The site on the NusG antitermination factor from Flavobacteriaceae posed a problem of mixed chemistry. Aromatic and aliphatic side chains lay among lysines, an arginine, glutamines and exposed backbone, so a binder had to cover greasy surface without stranding the polar groups beside it. All structures and outcomes here were computed, and no measurement of affinity supports them.

The target sequence: MNWYVLYVKPQSEKKVASALEKLGVKVFCPTLEEVRVWSDRKKKIQVPLFKSYVFVCLPNTERQQVFAVPGVVRYLFWLGKPAVVRDEEIAAIQDWLSDEAVADVQVRTYTPGTEVKIAAGHFKGQKGIVQEVGRKRLKMVIKSLGVIVEARLKDLVK

The starting minibinder, of 70 residues: MTREERIDLYMELVDENEDILMEFFARSDEATDRLYDGEISDEEYERLEAEVDREFDEWMERIREKVASQ

The binder's first helix ran from the target's Gln64 and Phe67, across the strands carrying Arg74 and Tyr7, to Lys51. Its second helix faced the target loop of Lys9, Pro10 and Gln11. Each mutant was compared with the working design, the best one up to that point.

The first change was Glu49→Gln, in the second helix, where the glutamate had packed against and hydrogen-bonded to the target's Gln11. It was predicted to be beneficial and was kept. Gln49 retained the packing without the hydrogen bond, while the binder's Ser28 picked up a bond to the same target glutamine. A neutral amide may have let the polar groups around this loop settle more comfortably.

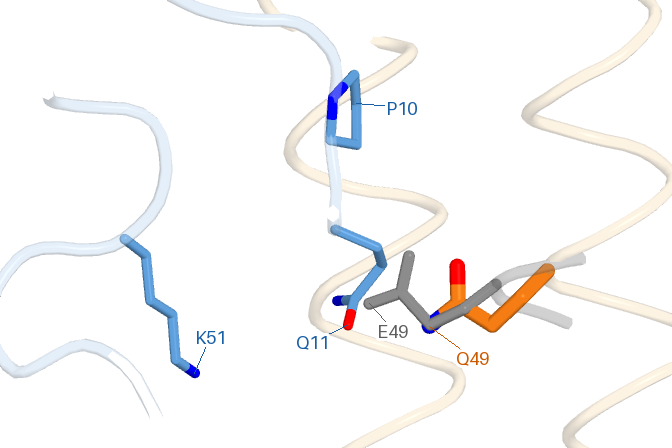
Glu49→Gln near the target's Pro10, Gln11 and Lys51, with the old side chain gray, the new one orange and target residues blue. Dashes in these pictures mark polar contacts in a single prediction; the text follows the consensus of the predictions, so the two can differ.

Met60→Arg replaced a second-helix residue that only grazed the target's Val72 and Val73. The predicted loss was large. No reliable bound arrangement emerged, so there were no new contacts to read, but a charge probably sat badly against those valines.

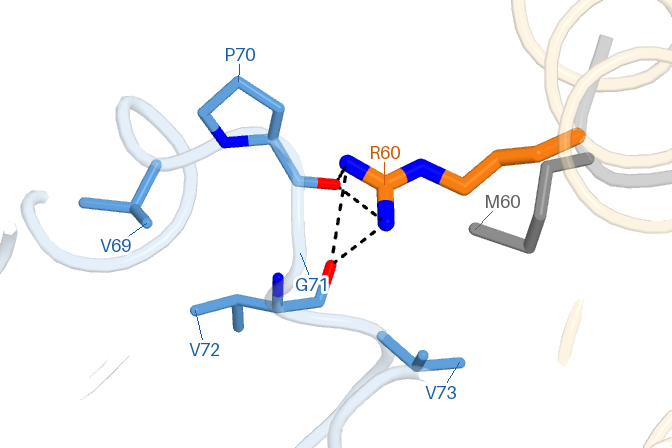
Met60→Arg beside the target stretch from Val69 to Val73.

In the first helix, Val14 rested against the target's Arg74. Val14→Gln was predicted to be strongly deleterious, and this complex could not be modelled with confidence either. The small hydrocarbon may have suited the arginine's aliphatic stem better than a longer, polar side chain.

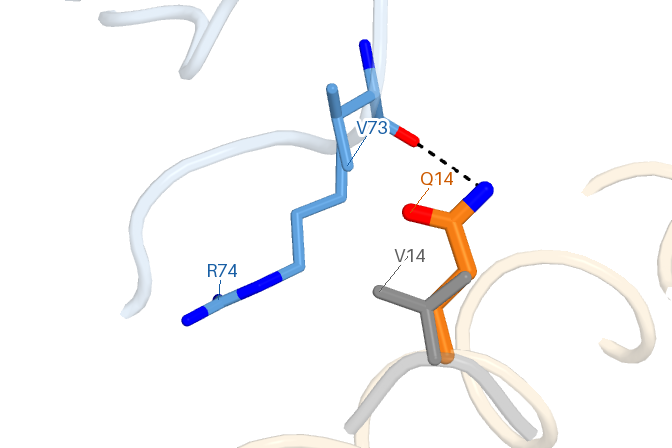
Val14→Gln with the target's Val73 and Arg74.

Near the binder's amino terminus, Glu4→Trp altered a residue that leaned on the target's Gln64. This mutant gave a predicted loss. The indole reached Thr61 as well as Gln64 on the target, but covering that polar edge with a bulky ring apparently brought no advantage.

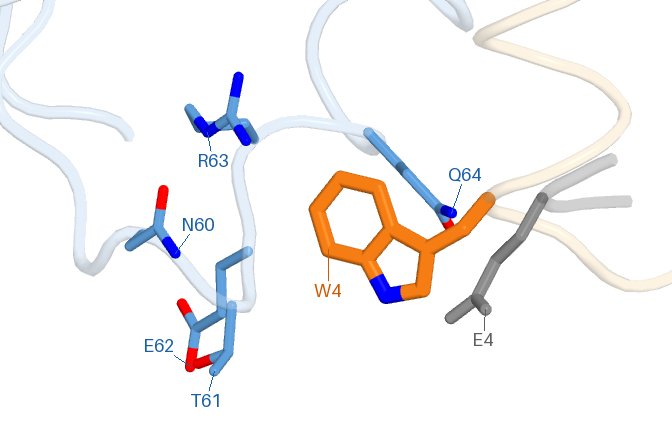
Glu4→Trp alongside target residues Asn60 to Gln64.

Ser28→Lys changed the first-helix serine that now hydrogen-bonded to the target's Gln11. It was predicted to be very harmful, and the binder's placement became uncertain. Lysine may have been too long for the space, and it brought positive charge toward a region already bearing the target's Lys9 and Lys51.

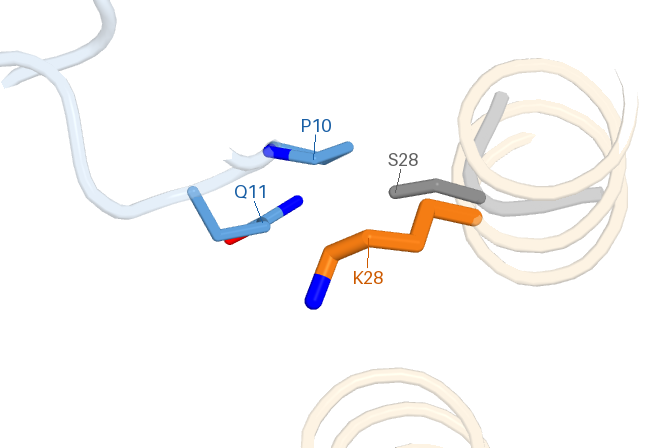
Ser28→Lys next to the target's Pro10 and Gln11.

One turn along, Thr32 made only glancing contact with the target's Gln11 in the working design. Thr32→Asp produced a large predicted gain and was carried forward. The aspartate hydrogen-bonded to that glutamine and formed a salt bridge with the target's Lys51. A short carboxylate seemed well matched to a spot where an amide donor and a positive charge were both within reach.

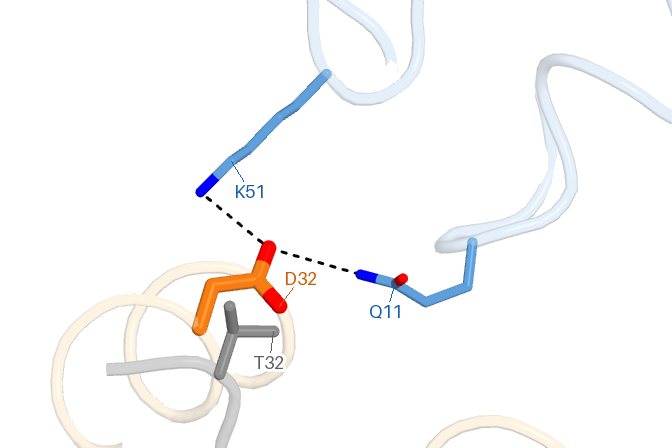
Thr32→Asp with the target's Gln11 and Lys51.

Asp53→Tyr exchanged a second-helix residue that lay against the target's Lys9 and formed a salt bridge with it. The change was predicted to be severely deleterious, leaving no trustworthy model of the complex. Removing the lysine's charge partner and adding a large ring could both have contributed.

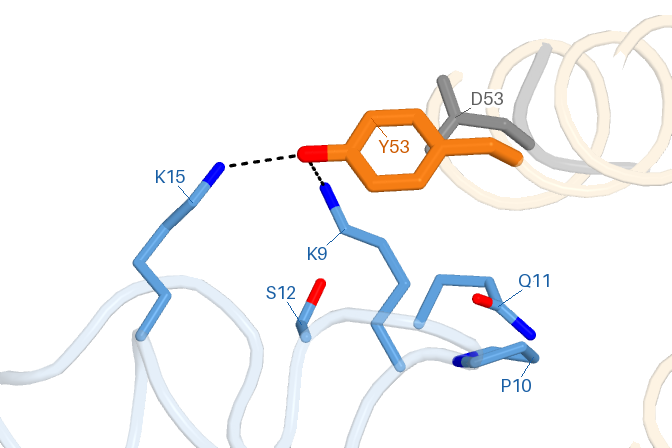
Asp53→Tyr near the target's Lys9, Pro10, Gln11, Ser12 and Lys15.

The next mutant, Gln49→Met, revisited the binder glutamine that packed on the target's Gln11. The result was a large predicted loss. Methionine touched the same residue, so the contacts did not explain the difference. Taken with the earlier glutamate, it suggested a preference for a polar but uncharged group here.

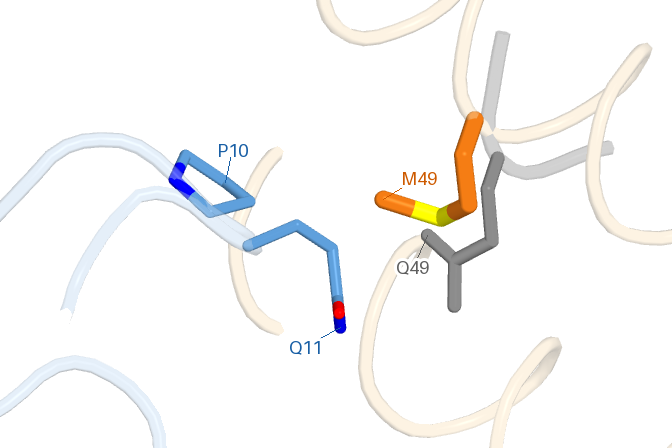
Gln49→Met facing the target's Pro10 and Gln11.

At the start of the first helix, Arg3 brushed the target's Gln64 and Ala68. Arg3→Asp was predicted to be harmful. The aspartate made no persistent contact with the target. So little had been there to lose that the cause was unclear, though reversing a charge can act at a distance.

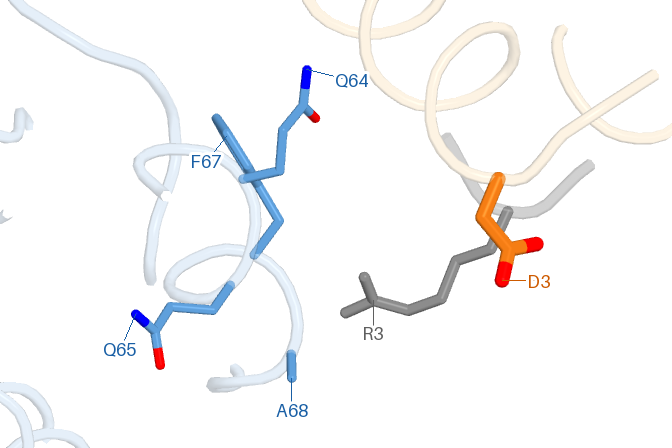
Arg3→Asp near the target's Gln64, Gln65, Phe67 and Ala68.

Met11→Gln changed a first-helix residue that packed on the target's Phe67. It was predicted to be helpful and joined the working design. The glutamine still touched Phe67, and now also lay against the target's Arg74 and hydrogen-bonded to the backbone of Tyr75. Nearby, the binder's Asp15 began packing on Arg74. Glutamine probably served because its methylenes could cover the ring while its amide satisfied exposed strand backbone.

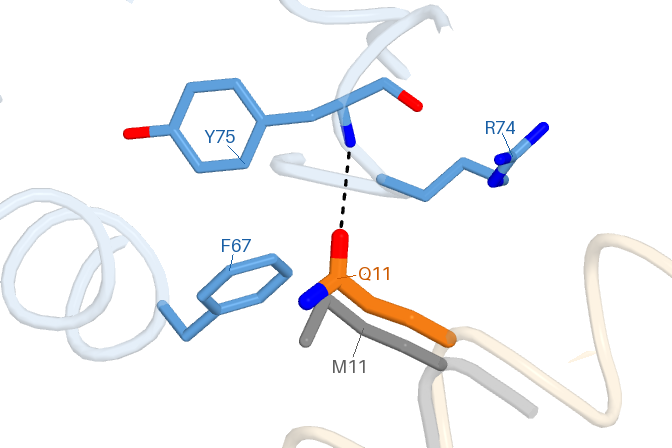
Met11→Gln among the target's Phe67, Arg74 and Tyr75.

Midway along the first helix, Leu21 sat against the target's Tyr7 and Val73. Leu21→Phe brought a predicted loss. The ring contacted Arg74 instead, and the binder's Gln11 lost its own packing on that arginine. The rigid aromatic apparently fitted less well than leucine against this patch of sheet.

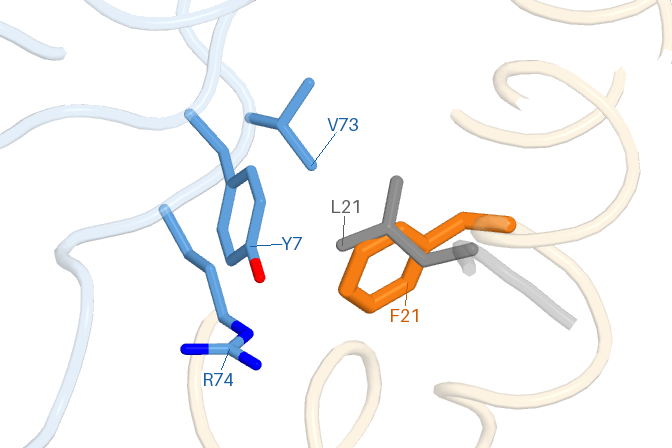
Leu21→Phe with the target's Tyr7, Val73 and Arg74.

Phe25→Lys replaced the binder ring that covered the target's Tyr7, Pro10 and Ser52. This was predicted to be deleterious. Lysine kept Tyr7 and Ser52 and reached the target's Tyr53, but left Pro10. Farther away, the binder's Gln11 lost its bond to the Tyr75 backbone. A flexible, charged chain was probably a poor substitute for a broad nonpolar face, and may have shifted the helix.

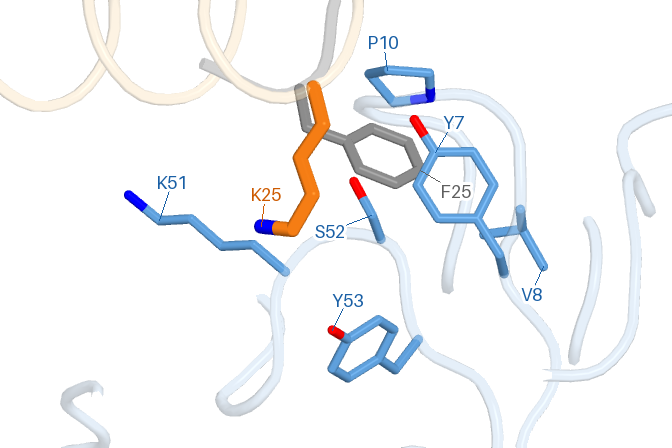
Phe25→Lys amid the target's Tyr7, Val8, Pro10, Lys51, Ser52 and Tyr53.

On the second helix, Phe56 packed against the target's Lys9, Pro10 and Val73. Phe56→Tyr, which added only a hydroxyl, was predicted to be strongly harmful. Tyrosine held on to Lys9 and Val73 but not Pro10, and the binder's Gln11 lost its contacts with Arg74 and Tyr75. Making room for the hydroxyl may have displaced the binder.

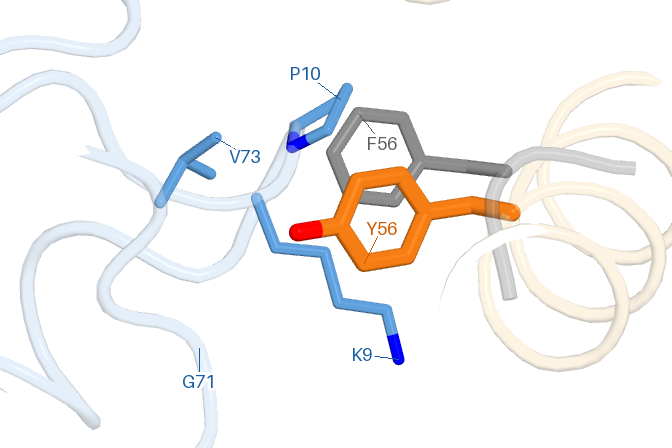
Phe56→Tyr near the target's Lys9, Pro10, Gly71 and Val73.

Glu4→Ser returned to the binder glutamate that packed on the target's Gln64 and now also bonded to it through its own backbone. The change was predicted to be neutral and was not adopted. Serine preserved the backbone bond and traded the packing for a side-chain hydrogen bond. This position appeared to accept either polar residue more readily than tryptophan.

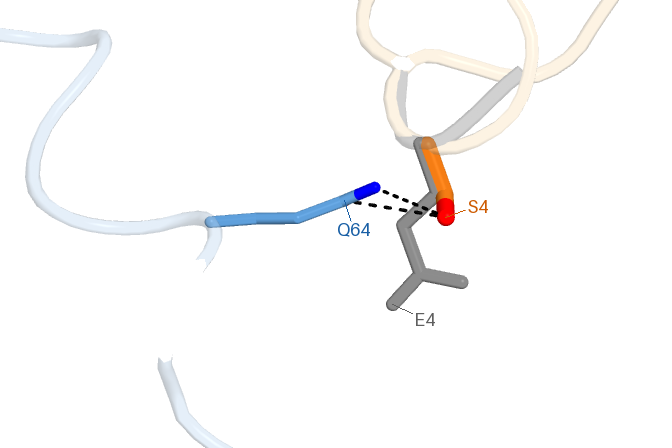
Glu4→Ser beside the target's Gln64.

Phe56→Asn put a small amide in place of the ring lying on the target's Lys9, Pro10 and Val73. It was predicted to be harmless, though no gain, and phenylalanine stayed. Asparagine touched only Lys9, but the binder's Asp29 gained a salt bridge to Lys51 and its Asp57 packed on Lys9, perhaps in compensation. Since asparagine also gave up Pro10, tyrosine's penalty more likely came from its extra length than from that missing contact.

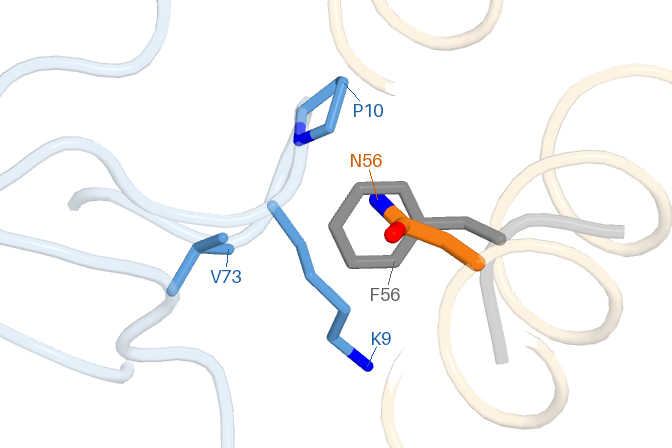
Phe56→Asn with the target's Lys9, Pro10 and Val73.

Gln11→Phe changed the binder glutamine that touched the target's Phe67 and Arg74 and bonded to the Tyr75 backbone. A large predicted loss followed. The ring kept both packing partners but could not make the hydrogen bond, and the binder's Glu4 and Ile7 came away from Gln64 and Phe67, respectively. As with methionine, nonpolar contact alone seemed to offer less than the amide, and the added bulk may have lifted the end of the helix.

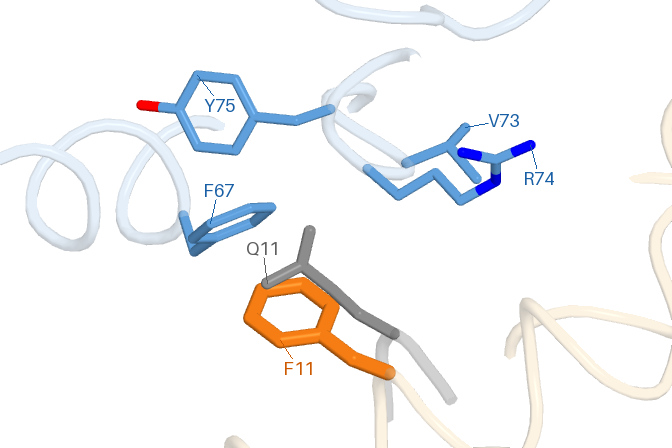
Gln11→Phe among the target's Phe67, Val73, Arg74 and Tyr75.

The best design overall carried Glu49→Gln, Thr32→Asp and Met11→Gln. It showed a large predicted gain over the start, with a confidently modelled interface.

Its sequence: MTREERIDLYQELVDENEDILMEFFARSDEADDRLYDGEISDEEYERLQAEVDREFDEWMERIREKVASQ

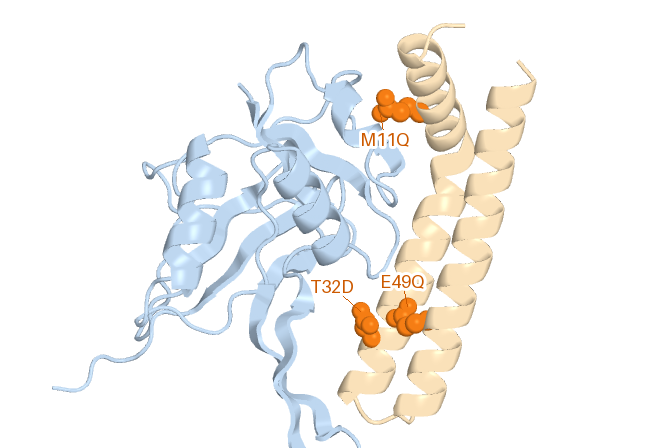
The final complex, with the target pale blue, the binder pale orange and the side chains that differ from the start as orange spheres.

The predictions favored a binder with a closely fitted nonpolar middle: Val14 against the target's Arg74, Leu21 on Tyr7 and Val73, Phe25 over Tyr7 and Pro10, and Met60 by Val73. Around it they favored specific polar partners. These were Gln11 for the target's Tyr75 backbone, a small Ser28 and a neutral Gln49 for the target's Gln11, and the carboxylates of Asp32 and Asp53 for Lys51 and Lys9. The binder's Ile7 and Tyr10 covered Phe67, and its Asp15, Glu18 and Asp57 supplied further salt bridges, though none of these was varied.

There was latitude at binder position 4, for glutamate or serine, and at 56, for phenylalanine or asparagine. The predictions argued against positive charge at 25, 28 or 60, aspartate at 3, glutamine at 14 and methionine at 49. They also disfavored every newly introduced aromatic, at 4, 11, 21, 53 and 56, suggesting that this surface rewarded well-placed amides and carboxylates more than added bulk.